Engineer: The target is 3-hydroxyacyl-CoA dehydrogenase, or possibly one domain of it: MVELPIVTDDSGFPDPAPLVANLALCVVEILAGARNIDQLSRWVSDDVFIHLLRRSAIAARTRRLTGATVQRPRLLVGDPVVARPLDGVVEAVVLVHQPNRSRAVAIRLDAVGERWRASAISVL

The starting design is a 64-residue minibinder: MDEFDGMSEEEKKAFAEAHAEEIKQKGTQSERSIKRHIRIAKRKGETGLAEVMELTYRIVFEEQ

This is the structural model for those sequences.
């Protein structure tokens, strides 16, 4: 579920684990060419957006050079390992499994107003 | 170094055209936002990415 609305609980912040899992899924799909990066623009910082755009362009070039076509990947998302080092900060790592490989996605979320925004995303 | 250093001008153009089409379909990127991203890419020394984003900008907001 890539386009989740902000869902707040009684404490005022959304549960970060489902968001982290969905962001990791979306990021892997973007790198595969199967998802529009603009769908994440409201959920990520400018620096993260630029980082992902660069990564997607490199991935697209690799597919072109190898003759690969864009295919919607079949993905299984592992349970995120989530830490809350400070109020308003989440640091998480989640594995995204593809048929041919698994990738670790590291995500930092910062609270912005009453929702989370990714301030860092690394695909390991 | 610039991770775009292996991309040809044709590859940059193809990516920019595809990205511009996505923006036109969804309307999810403002003119100000794309300009801000271009400035960030230039400041980081990402010359190839900045060129791609400048072409994307022209396709979406200007006519060729």

Where does it sit?

Analyst: On a mostly helical surface. The target offers a hydrophobic patch around Phe49, Ile50 and Leu53, bordered by acidic Asp38, Asp46 and Asp47 and basic Arg54, Arg61 and Arg64. Every effect rests on a model's assessment of the interface, so structures and outcomes alike are computed, not measured.

Engineer: What does the binder mutation E46I do?

Analyst: Binder Glu46, in a loop, lies against target Arg54 and forms a salt bridge with it. With isoleucine, predicted binding is weaker, and the binder cannot be placed reliably. Losing the charge pair is the likely cause.

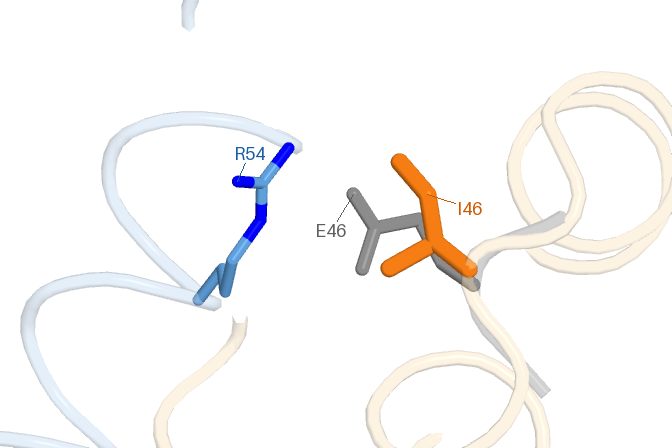
E46I overlaid on the earlier pose beside target Arg54, with the old side chain gray, the new one orange and the target blue. In every panel, a dashed line is a polar contact in that particular model; only those that persist from model to model count as bonds in the text.

Engineer: And F15A with H37Q?

Analyst: Binder Phe15, in helix 1, touches target Leu53 and Ala57. Binder His37, in helix 2, hydrogen-bonds to target Asp46 and meets Phe49 and Ile50. Predicted affinity is about unchanged, so the start remains the working design. The pose shifts, the alanine grazes target Arg61, and the glutamine bonds to target Asp38 while touching Phe49 and Leu53. Gains and losses seem to cancel.

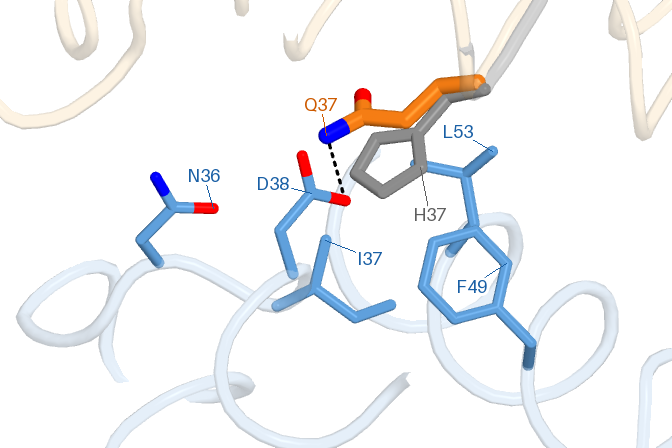
H37Q near target Asp38, Phe49 and Leu53, with the old binder overlaid on the new pose.

Engineer: What about E3P?

Analyst: Glu3, in the binder's opening loop, rests against target Arg54 and Ile58. Proline is predicted to impair binding. No dependable pose emerges, but removing an acid beside an arginine and constraining the backbone could both matter.

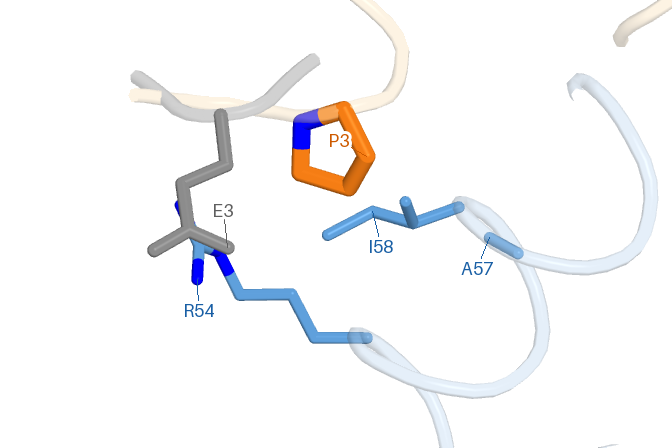
E3P with target Arg54, Ala57 and Ile58.

Engineer: How does E10D fare?

Analyst: Glu10, in binder helix 1, has no lasting contact with the target. Predicted binding is essentially the same. Aspartate makes no steady contact either, which probably explains why, and it is not kept.

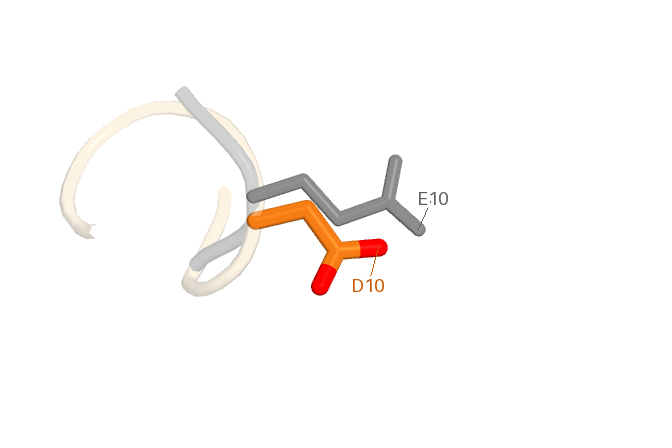
E10D, with no target residue close enough to draw.

Engineer: What happens with F15H and T28I?

Analyst: Binder Phe15 touches target Leu53 and Ala57, while Thr28, in a binder loop, touches target Asp38. Predicted affinity rises sharply, and this becomes the working design. In a shifted pose, the histidine lies against target Ile58 and Arg61, and the isoleucine's backbone hydrogen-bonds to that of target Ile37. Binder Asp2 gains a salt bridge to target Arg54, while binder Glu11 loses its bridge to target Arg61. The new seating may explain the gain, but neither mutation can take sole credit.

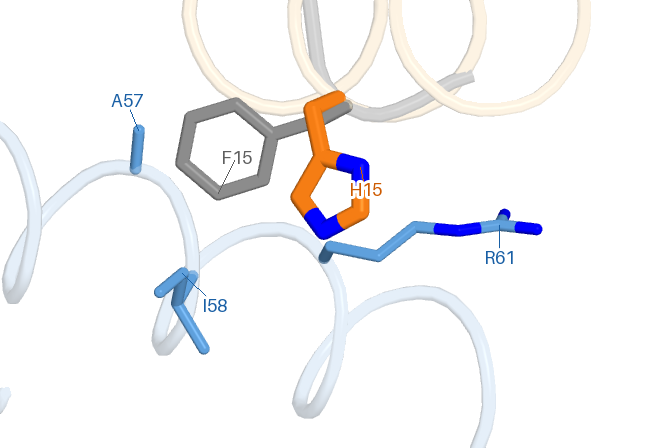
F15H near target Ala57, Ile58 and Arg61, with the old binder overlaid on the new pose.

Engineer: From there, what do A14Y and S30R do?

Analyst: Ala14, in binder helix 1, touches target Arg61. Binder loop residue Ser30 hydrogen-bonds to target Asp38 through both backbone and side chain. Predicted binding is much weaker. The tyrosine reaches target Arg61, Arg64 and Leu65, but the arginine finds no steady partner. Losing the serine's bonds may outweigh the added packing.

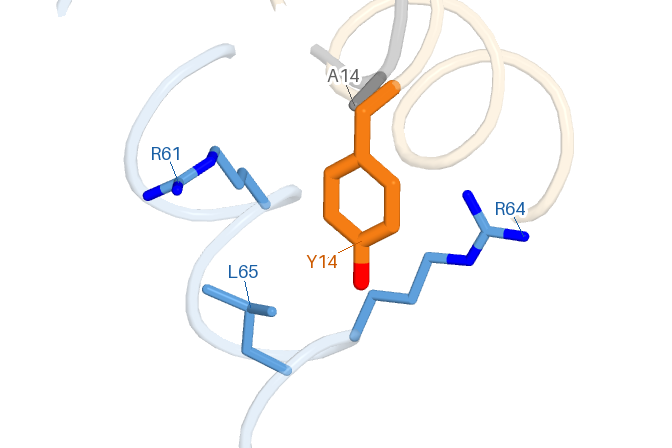
A14Y with target Arg61, Arg64 and Leu65.

Engineer: And E3L with E22Y?

Analyst: Binder Glu3 now touches target Ile58. Glu22, in binder helix 1, contacts target Ala60 and forms a salt bridge with Arg63. Predicted affinity falls steeply. The binder adopts a different pose, with the leucine near target Leu95 and Arg103 and the tyrosine bonded to the backbone of target Ile121. Removing both acids may undermine its fit to the original, arginine-rich helix.

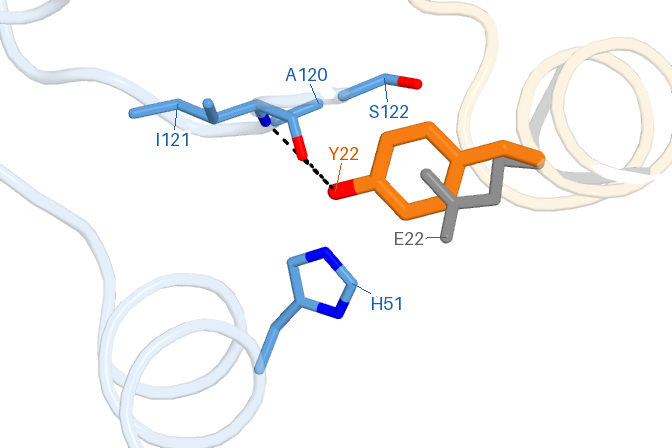
E22Y near target Ala120, Ile121 and Ser122, with the old binder overlaid on the new pose.

Engineer: What about Q29F plus E46D?

Analyst: Binder loop residue Gln29 touches target Ile37, and binder Glu46 pairs with target Arg54. The combination is predicted to impair binding severely. The aspartate keeps the salt bridge, and the phenylalanine meets target Asn36 and Ile37, but binder Gly27, Ile28 and Ser30 lose their previous backbone bonds. The ring may distort that loop, despite new bonds forming.

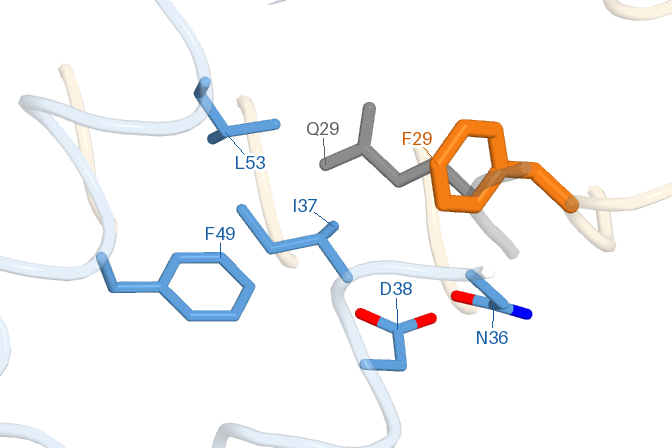
Q29F with target Asn36, Ile37 and Asp38.

Engineer: How about E3Y and A41V?

Analyst: Binder Glu3 contacts target Ile58, and Ala41, in binder helix 2, only brushes target Ile50. Predicted binding is weaker. The tyrosine keeps the same partner, and the valine hardly engages target Ile50 and Leu53. The backbone bond between binder Ile28 and target Ile37 disappears, though the local contacts do not explain why.

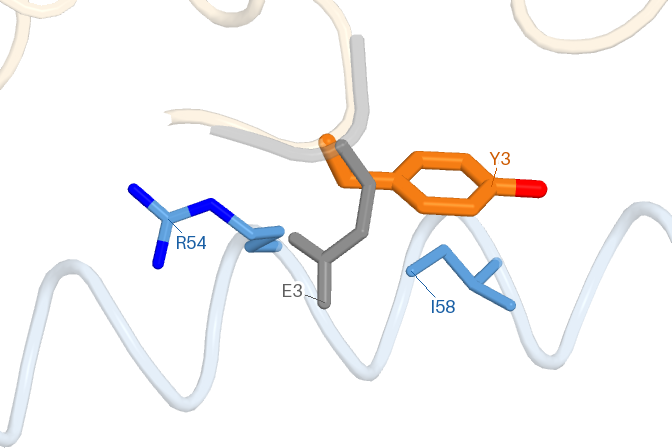
E3Y with target Arg54 and Ile58.

Engineer: What do I40K and L49A give?

Analyst: Ile40, in binder helix 2, lies against target Asp46 and Ile50. Leu49, in binder helix 3, meets target Ile50 and Arg54. Predicted affinity falls. The lysine pairs with target Asp46, but binder Arg36 loses that same partner, and neither mutated residue still covers target Ile50. The variant seems to give up hydrophobic packing merely to swap salt bridges.

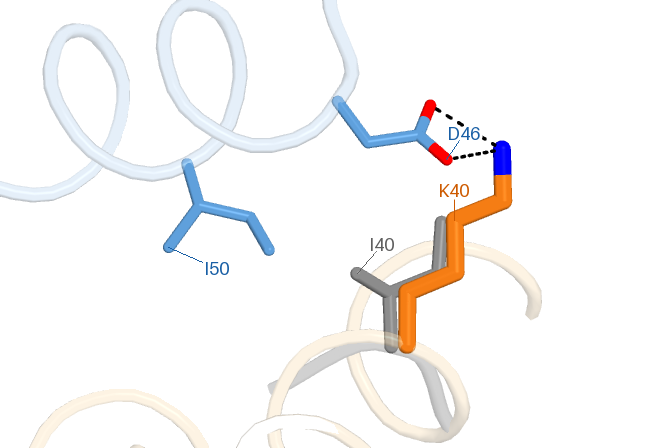
I40K with target Asp46 and Ile50.

Engineer: And E3D alone?

Analyst: Binder Glu3 leans on target Ile58. With aspartate, predicted binding is far weaker, and the pose becomes uncertain. Since the charge is preserved, side-chain reach or loop shape probably matters.

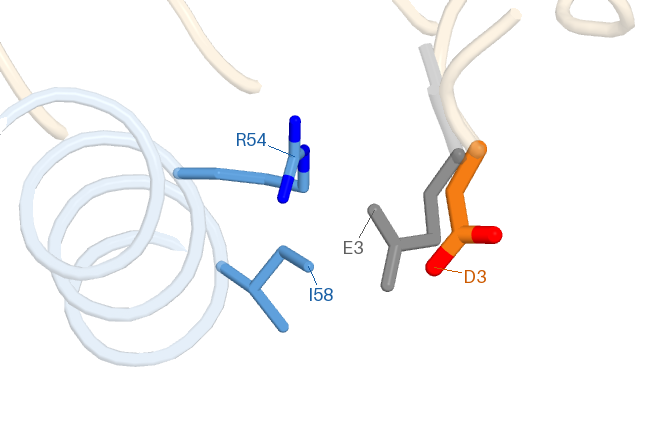
E3D with target Arg54 and Ile58.

Engineer: What about E22N with R36A?

Analyst: Binder Glu22 touches target Ala60 and pairs with Arg63, while Arg36, in binder helix 2, pairs with target Asp46. Predicted affinity falls a long way, leaving no trustworthy pose. Removing salt bridges from both helices is a plausible cause, though their shares cannot be separated.

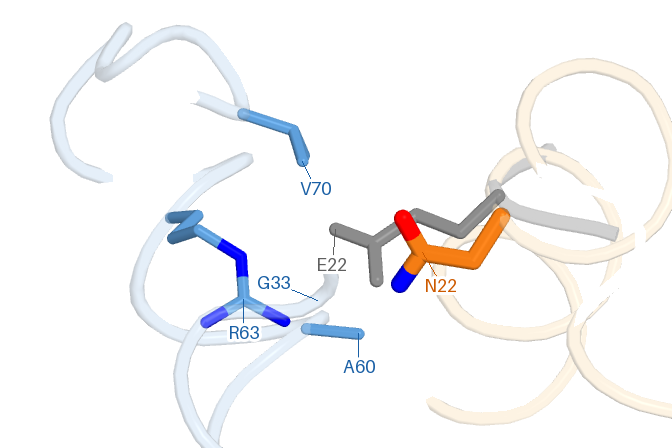
E22N overlaid on the earlier pose near target Ala60, Arg63 and Val70.

Engineer: How does the variant with F4Q and A14N do?

Analyst: Phe4, in the binder's opening loop, nestles against target Arg54, Ala57 and Ile58, and binder Ala14 touches target Arg61. These mutations are predicted to impair binding greatly. The binder has no reliable placement, perhaps because polar amides substitute poorly for nonpolar packing.

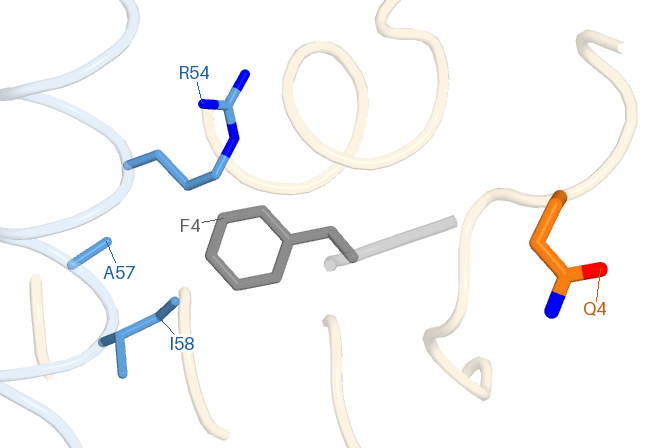
F4Q overlaid on the earlier pose near target Arg54, Ala57 and Ile58.

Engineer: And Q29V?

Analyst: Binder Gln29 touches target Ile37. Valine is predicted to improve binding and joins the working design. It contacts both Ile37 and Leu53 on the target, suggesting that a compact, branched side chain suits this hydrophobic spot. Elsewhere, binder Glu21 gains a salt bridge with target Arg64, and binder Ser33 meets target Phe49.

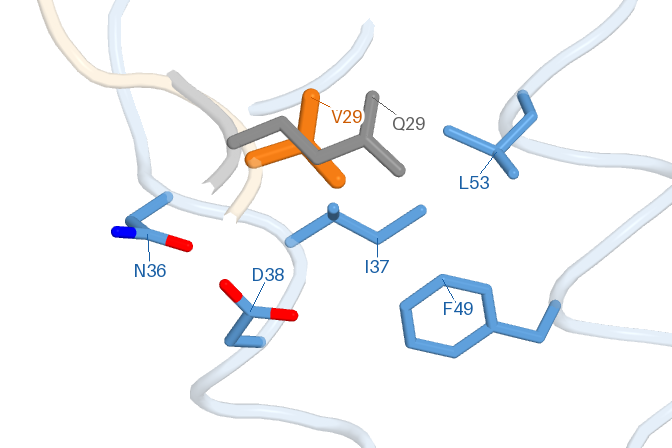
Q29V with target Ile37, Phe49 and Leu53.

Engineer: What follows from A14R with V29H?

Analyst: Binder Ala14 sits against target Arg61, and binder Val29 against target Ile37 and Leu53. Predicted binding is much weaker. The arginine still touches target Arg61, bringing like charges together, while the histidine only skims target Asn36 and Ile37. The backbone bond to target Ile37 is lost too. Repulsion, a disturbed loop or both could be responsible.

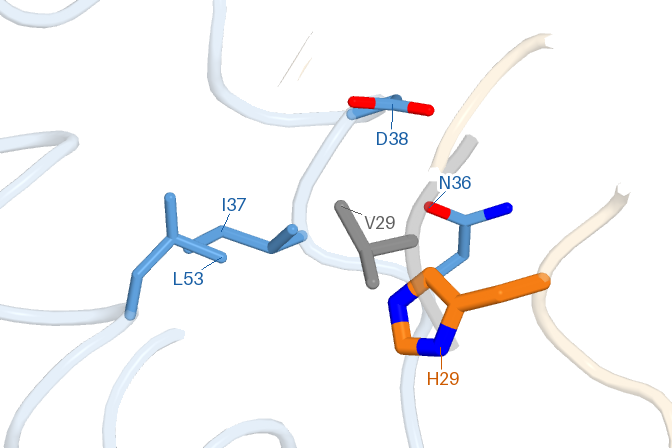
V29H with target Asn36, Ile37 and Leu53.

Engineer: And E11Y with E22R?

Analyst: Glu11, in binder helix 1, now has no steady partner. Binder Glu22 contacts target Ala60 and Val70 and pairs with Arg63. Predicted affinity falls sharply, with no dependable pose. Reversing the charge beside target Arg63 is the likelier cause, although the tyrosine may contribute.

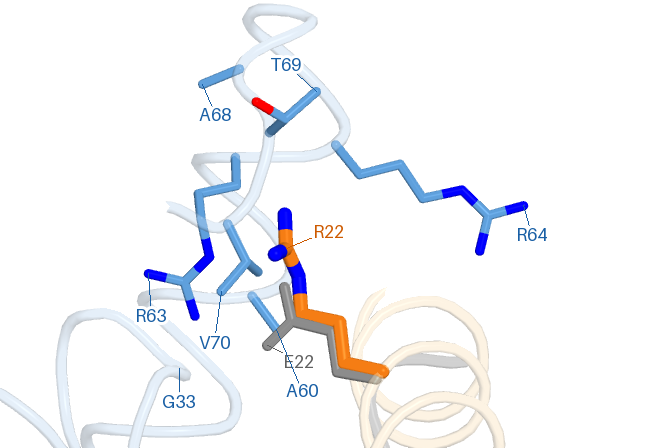
E22R overlaid on the earlier pose near target Ala60, Arg63 and Val70.

Engineer: What does S33F do?

Analyst: Ser33, in binder helix 2, hydrogen-bonds to target Asp38 and touches Phe49. Phenylalanine makes predicted binding far weaker, and the placement is unresolved. The ring cannot supply that hydrogen bond and is probably too large for the space.

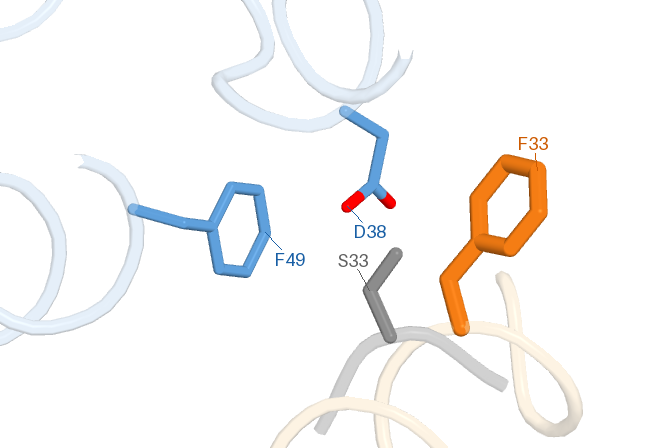
S33F with target Asp38 and Phe49.

Engineer: How about E3D together with M53W?

Analyst: Binder Glu3 now pairs with target Arg54 as well as touching Ile58. Met53, in binder helix 3, just grazes target Leu53. Predicted affinity falls. The tryptophan spreads over target Ile50, Leu53 and Arg54, but the aspartate scarcely reaches target Ile58, and both it and binder Asp2 lack the earlier bridges to target Arg54. The drop is milder than with E3D alone, so tryptophan may compensate in part, though the working design differs.

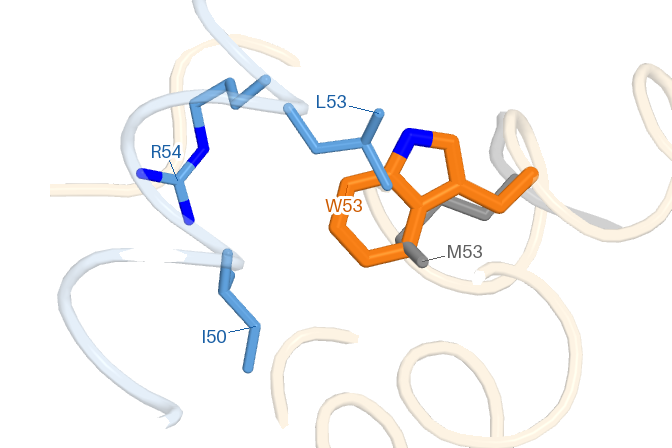
M53W with target Ile50, Leu53 and Arg54.

Engineer: Which design comes out best overall?

Analyst: The one carrying F15H, T28I and Q29V, with a confidently modelled interface and much stronger predicted binding than the start: MDEFDGMSEEEKKAHAEAHAEEIKQKGIVSERSIKRHIRIAKRKGETGLAEVMELTYRIVFEEQ

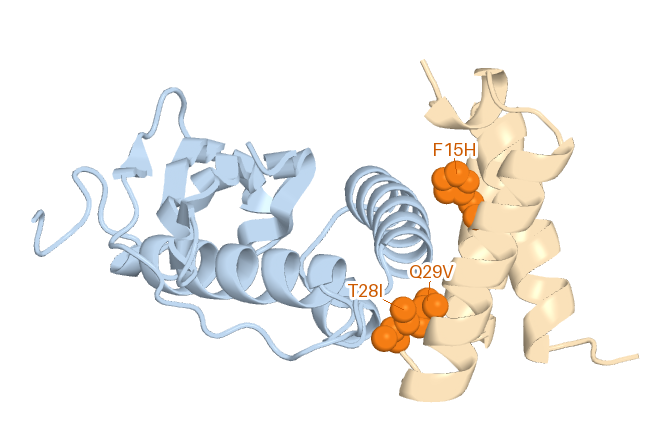
The final complex, with the target pale blue, the binder pale orange and the side chains changed by F15H, T28I and Q29V as orange spheres.

Engineer: So what does this target want from a binder?

Analyst: The predictions favor a loop fitted closely to target Asn36, Ile37 and Asp38. Binder Gly27, Ile28 and Ser30 supply backbone hydrogen bonds, and the small hydroxyl side chains of binder Ser30 and Ser33 engage target Asp38. The hydrophobic patch suits a compact valine at binder position 29, supported by binder His37, Ile40 and Leu49. Binder Phe4, Ala14 and His15 fit along the target helix bearing Ile58 and Arg61.

Around that center, they favor complementary charges. Binder Asp2, Glu3 and Glu46 face target Arg54, binder Glu22 and Glu21 face target Arg63 and Arg64, and binder Arg36 and Lys44 face target Asp46 and Asp47.

They argue against replacing binder Glu3, even with aspartate, removing the acid at binder position 46, or putting a large ring at 33. With less certainty, because those mutations come in pairs, they also disfavor rings at binder position 29, bulk at 14 or 30, losing the acid at 22, and giving up hydrophobic packing at 4, 40 or 49.